# A nanobody against a bacterial coiled-coil protein

The target is a bacterial coiled coil domain-containing protein, possibly a single domain of it, and the binder is a nanobody (VHH).

Target sequence: MALTRADLDKLVQDLKQRRDELRVKMSLARAEARDEWEKLEQKWEELEAKLEAKADKLEDVAEETTENLEAALELAAEELKKGYARIRAML

Starting nanobody: QVQLQESGGGLVQAGGSLRLSCAASGSISSIDAAGWYRQAPGKQREFVAISVDEELTYAGSVKGRFTISRDNAKNTVYLQMNSLEPEDTAVYYCNVEEDFDEYWGQGTQVTVSA

The site is helical and rich in basic side chains. One stretch of the target supplies K10, L11, D14, L15 and R18, and another supplies K81, K82, A85, R86, R88, A89 and M90. Numbering runs sequentially along each chain and follows no antibody scheme.

Every structure and effect on binding described here comes from computation, not experiment. Each trial alters the best nanobody so far, called the working design.

## 1. D32→G, I50→Y and F100→A

In CDR1, D32 forms a salt bridge with target K81 but lies near the like-charged target E78. In CDR2, I50 rests on target A89. In CDR3, F100 nestles among target L11, D14, L15, R18 and K81, with a backbone hydrogen bond to R18.

Following these substitutions, the nanobody is predicted to bind more weakly, and they are dropped. No reliable pose emerges. Loss of the phenyl ring is a plausible cause, but cannot be separated from the other changes.

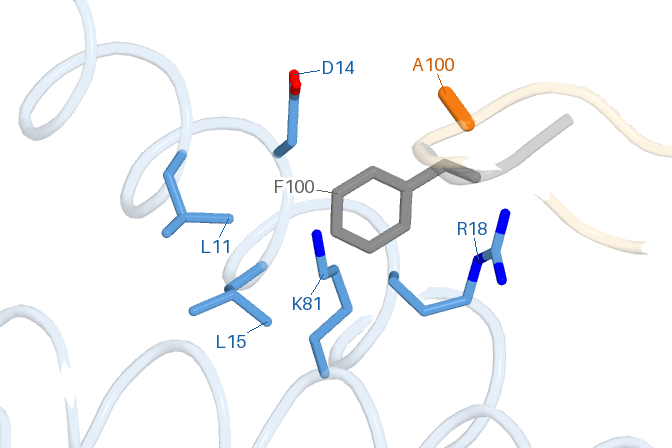
F100→A, overlaid on the earlier pose near target L11, D14, L15, R18 and K81, with the old side chain gray, the new one orange and target residues blue. Only one of the repeated predictions is pictured each time, with dashes for its possible hydrogen bonds; only those that persist from model to model count as bonds in the text.

## 2. D99→S

D99 in CDR3 only grazes target K81. What D99→S does to predicted binding is leave it about as it is, so aspartate stays. Serine finds no lasting partner, which suggests that neither small polar side chain contributes much here.

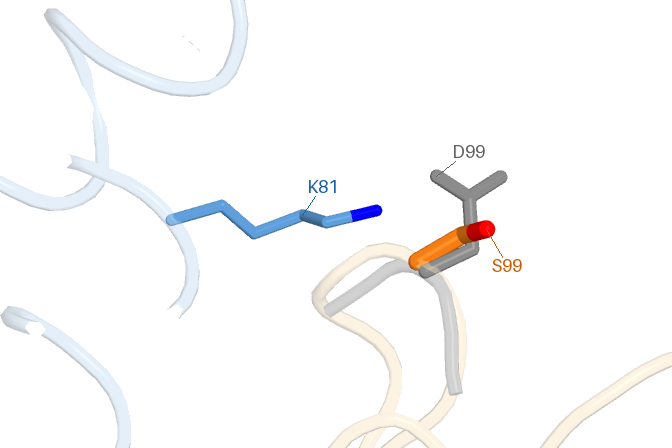
D99→S beside target K81.

## 3. V52→Y, D53→Q and E97→K

In CDR2, V52 lies against target K82 and R86, and D53 pairs with that same lysine. In CDR3, E97 forms salt bridges with target R18 and R88 and touches target A85.

The modelled complex with this variant is less tight than with the working design, which stands. The binding geometry is uncertain, but a lysine facing arginines would probably turn attraction into repulsion.

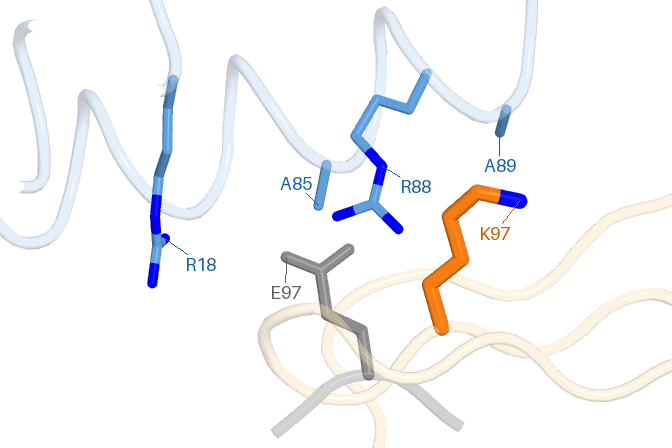
E97→K among target R18, A85, R88 and A89.

## 4. D53→R

The nanobody's D53 both leans on target K82 and forms a salt bridge with it. Following D53→R, computed binding is weaker, and the substitution is discarded. Although the variant cannot be placed with confidence, a long cationic side chain seems ill suited to a position facing lysine.

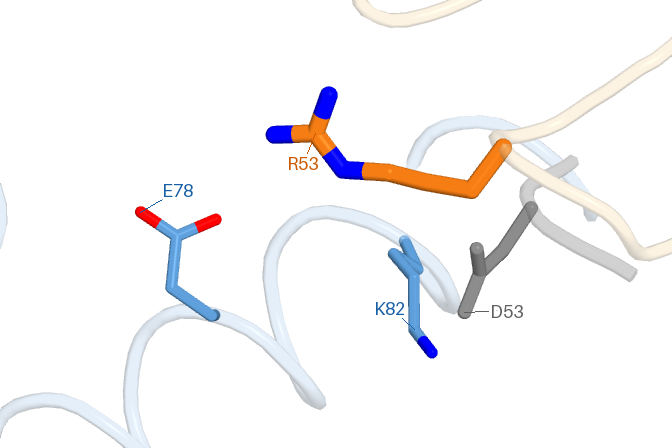
D53→R near target E78 and K82.

## 5. I50→Y and E97→A

I50 covers target A89, while E97 links target R18 and R88. The predicted effect of this pair is to weaken binding, so neither is kept. The new contacts are unresolved. Alanine cannot form salt bridges and tyrosine may be too large for its space, so either could be responsible.

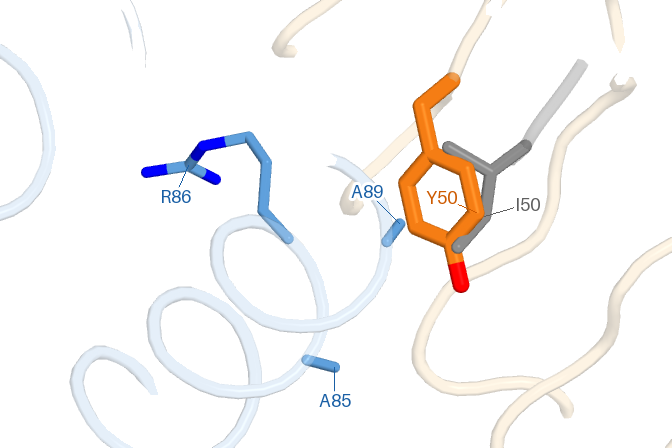
I50→Y near target A85, R86 and A89.

## 6. D32→N, D99→W and F100→I

D32 pairs with target K81, D99 brushes it, and F100 reaches both stretches of the site. This variant is expected to hold the target less tightly than the working design and is set aside. With no dependable pose, the lost charge, the bulky tryptophan and the missing phenyl ring all remain possible causes.

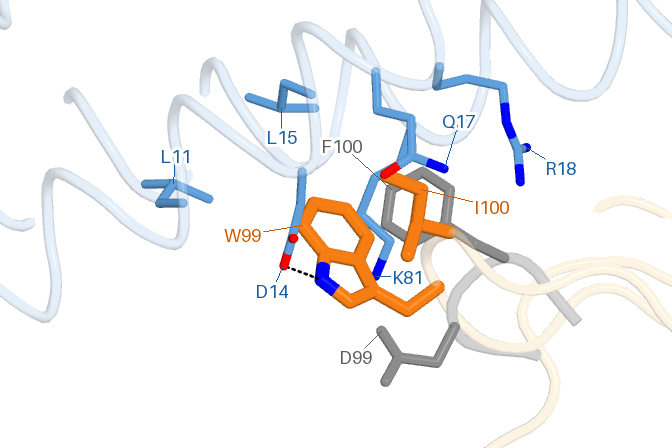
F100→I and D99→W with target L11, D14, L15, Q17, R18 and K81.

## 7. A33→Y

A33 in CDR1 makes glancing contact with target A85. Following A33→Y, the nanobody is predicted to bind more weakly, and alanine stays. No clear binding mode results. Light contact need not mean spare room, and the ring probably crowds the target helix.

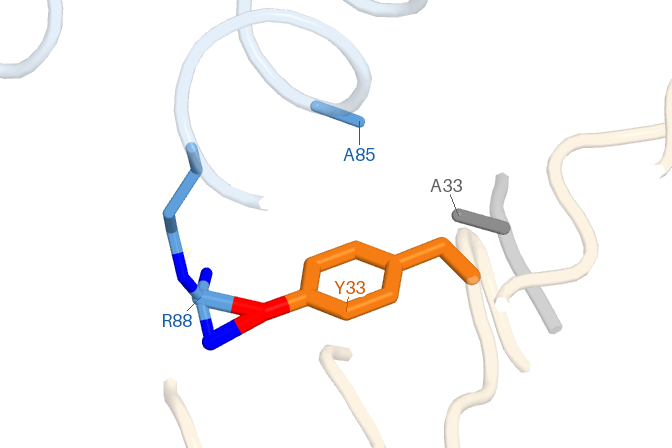
A33→Y beside target A85 and R88.

## 8. D32→E, E97→D and F100→T

D32 engages target K81, E97 engages target R18 and R88, and F100 covers the patch around target L11 and L15. Together the substitutions weaken computed binding and are dropped. Their contacts cannot be assigned. Both acids keep their charge but change their reach, which may strain the salt bridges, while threonine offers much less nonpolar surface than phenylalanine.

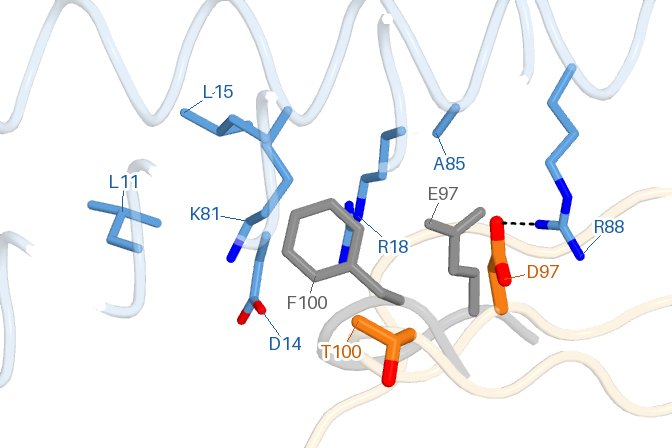
F100→T and E97→D with target L11, D14, L15, R18, K81, A85 and R88.

## 9. I50→G, D53→A and E102→R

I50 meets target A89, and D53 pairs with target K82. E102 in CDR3 lies along target R88 in a salt bridge.

The resulting complex is modelled as less tight, and the working design is unchanged. No trustworthy structure shows why. Setting arginine against arginine is a likely liability, as is removing the side chain at position 50.

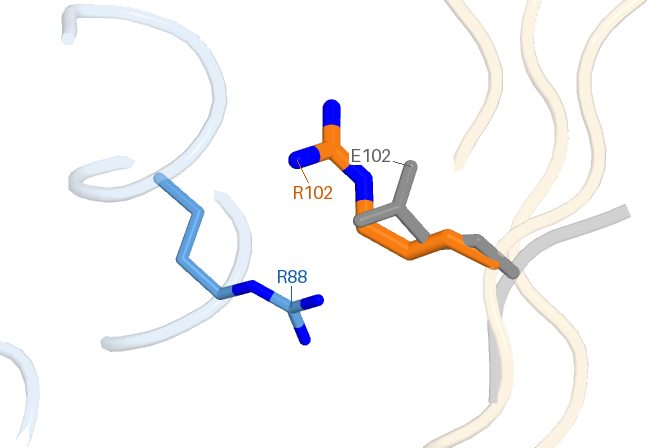
E102→R beside target R88.

## 10. E97→Q and F100→N

E97 and F100 both contact target R18, the former also reaching target R88 and the latter target L11 and L15. Following these substitutions, predicted binding is weaker, so both original residues remain. The pose is undetermined, but neutral amides presumably replace neither the carboxylate's charge nor the ring's hydrophobic face.

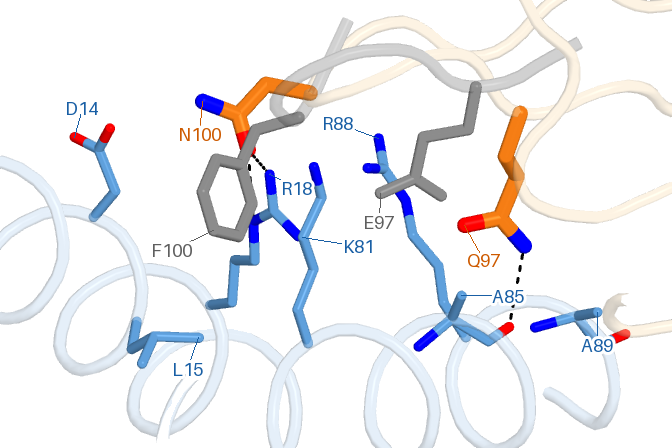
F100→N and E97→Q with target D14, L15, R18, K81, A85, R88 and A89.

## 11. F100→Y

F100 sits among target L11, D14, L15, R18 and K81, and tyrosine adds just a hydroxyl to its ring. What this does in the model is weaken binding, and phenylalanine is retained.

The variant has no well-defined placement. Its hydroxyl may lack room, or may be costly to strip of water beside the leucines. Aromatic character alone appears insufficient here.

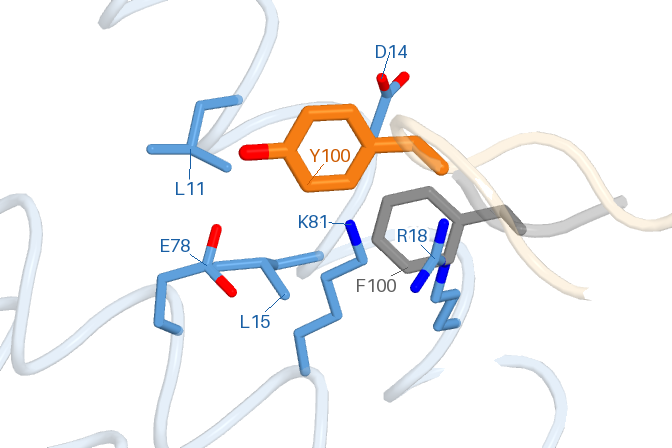
F100→Y among target L11, D14, L15, R18, E78 and K81.

## 12. A34→V and E97→D

A34 in CDR1 has no persistent target contact, whereas E97 spans target R18 and R88. The variant's complex is predicted to be less tight than that of the working design, and the pair is discarded. The geometry is again unclear. Aspartate may be too short to span the arginines, or valine may disturb the nanobody's own packing.

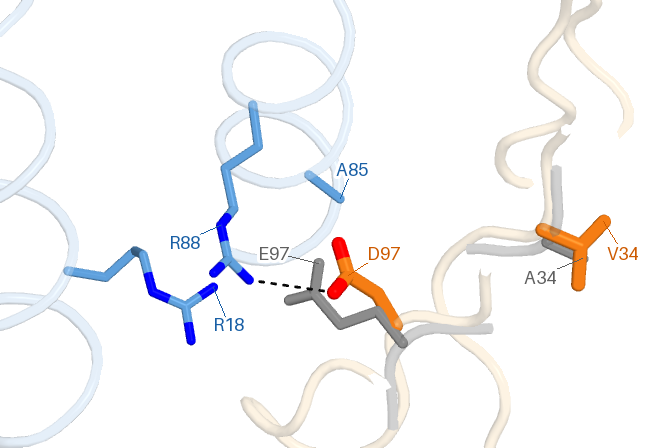
E97→D and A34→V with target R18, A85 and R88.

## 13. D53→A and D99→Y

D53 forms a salt bridge with target K82, and D99 skims target K81. Following these substitutions, the nanobody is predicted to bind more strongly, and both enter the working design.

Y99 lies against target L11 and D14 and hydrogen-bonds to the latter. A53 still touches target K82, without the salt bridge. Elsewhere, the nanobody's E55 gains packing against target R86, and F100 loses its backbone hydrogen bond to target R18.

Tyrosine is the likelier source of the gain, since its ring and hydroxyl suit a leucine beside an aspartate, although neither substitution is tested alone.

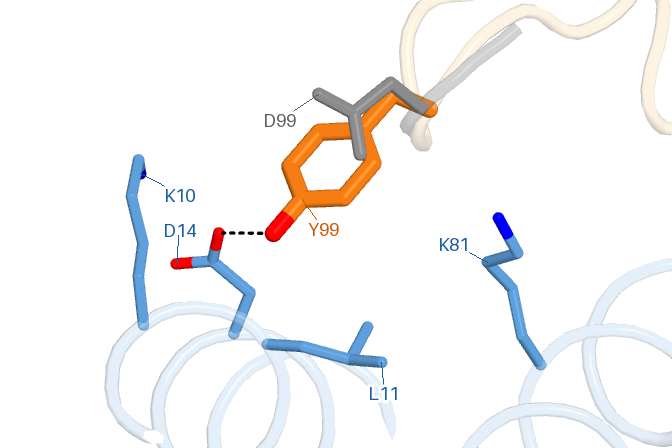
D99→Y with target K10, L11, D14 and K81.

## 14. I50→V

I50 rests on target A89, and valine keeps its branched, nonpolar character with one carbon fewer. What I50→V does to computed binding is strengthen it greatly, and it is carried forward.

V50 still meets target A89, while E97 stops packing against target R88. These contacts do not explain so large a gain. Perhaps the smaller side chain lets the helix seat more comfortably. That would fit the setbacks in variants carrying bulky tyrosine here, while glycine may remove too much, though all of those had other changes.

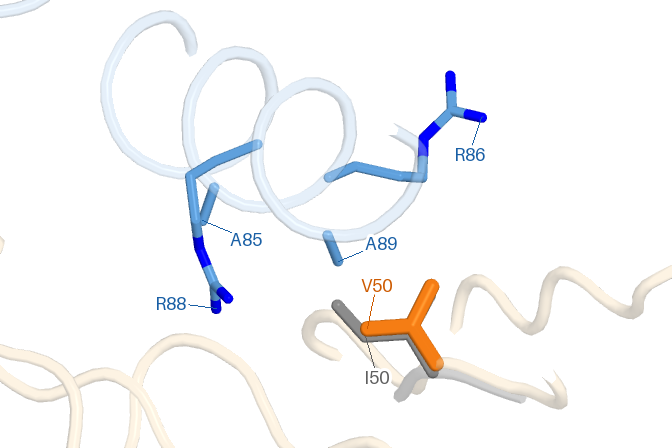
I50→V with target A85, R86, R88 and A89.

## 15. A33→W

A33 now lightly touches target A85 and R88. The A33→W complex is predicted to be far less tight than that of the working design, so alanine remains. No credible pose is found. Taken with A33→Y, the result suggests that this position lies too close to the helix to accept a large ring.

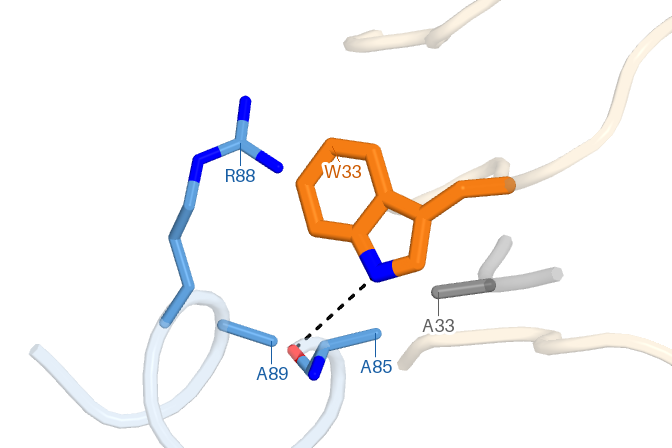
A33→W near target A85, R88 and A89.

## 16. E55→K, T57→N and E102→V

In CDR2, E55 forms a salt bridge with target R86, and T57 touches target M90. E102 pairs with target R88. Following these substitutions, modelled binding is much weaker, and none is kept.

The new arrangement is unknown. Reversing one charge and removing another opposite arginines probably costs attraction, though a share for T57→N cannot be excluded.

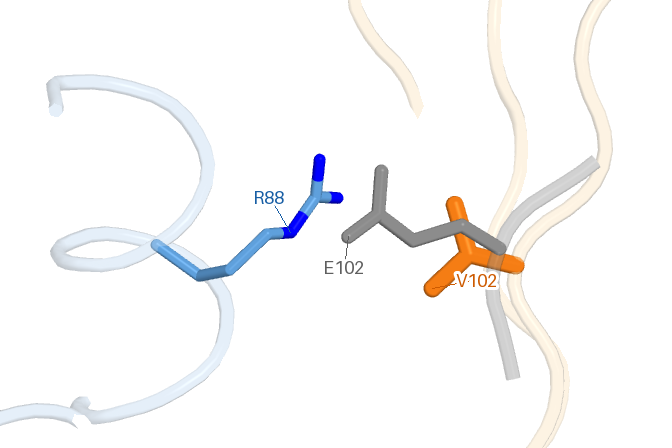
E102→V beside target R88, with the variant overlaid on the earlier pose.

## 17. I31→F, A53→D and D101→E

Neither I31 in CDR1 nor D101 in CDR3 contacts the target consistently, while A53 touches target K82. The combined effect is to strengthen predicted binding, and all three substitutions are adopted.

D53 recovers its salt bridge with target K82, and A33 now settles against target A85. F31 and E101 still have no regular target partner. The restored ion pair is the simplest explanation, but the other substitutions could act through loop shape.

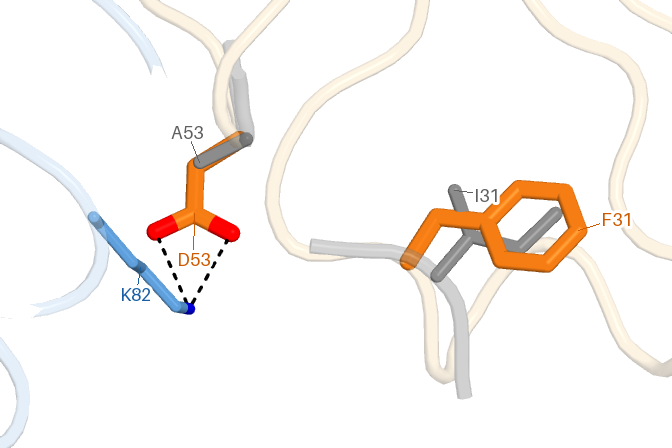
A53→D and I31→F with target K82.

## The final design

The best design is that of trial 17, predicted to bind far more strongly than the starting nanobody, with a confidently modelled interface. It carries I31→F, I50→V, D99→Y and D101→E, with position 53 back to aspartate.

Final nanobody: QVQLQESGGGLVQAGGSLRLSCAASGSISSFDAAGWYRQAPGKQREFVAVSVDEELTYAGSVKGRFTISRDNAKNTVYLQMNSLEPEDTAVYYCNVEEYFEEYWGQGTQVTVSA

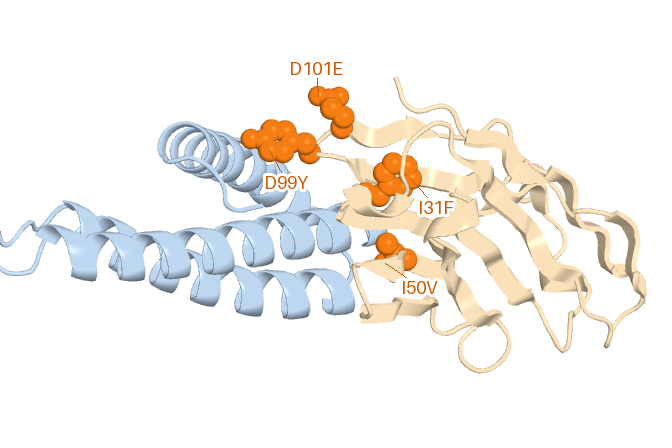
The whole final complex, with the target pale blue, the nanobody pale orange and side chains that differ from the start as orange spheres.

## What the target wants from a binder

The predictions favor acidic side chains facing the target's basic ones: D32 for target K81, D53 for target K82, E55 for target R86, E97 for target R18 and R88, and E102 for target R88. Position 53 can carry alanine in an improved design, but arginine is disfavored there.

They also favor aromatic CDR3 residues over the target's leucine patch, with phenylalanine at 100 and, at 99, a tyrosine that can hydrogen-bond to target D14. Opposite target A85 and A89, compact nonpolar residues fare best: alanine at 33 and valine at 50.

Around these, the nanobody's V52 contacts target K82 and R86, T57 meets target M90, and N95 hydrogen-bonds to target R88. In the framework, Y37 hydrogen-bonds to the backbone of target A89, and F47 covers target A89 and M90. None of these supporting residues is tested alone.

The predictions argue against large rings at 33 and even an added hydroxyl at 100. Less certainly, because the evidence comes from combined substitutions, they disfavor tyrosine or glycine at 50, a shortened or neutral residue at 97, and positive charge at 55, 97 or 102.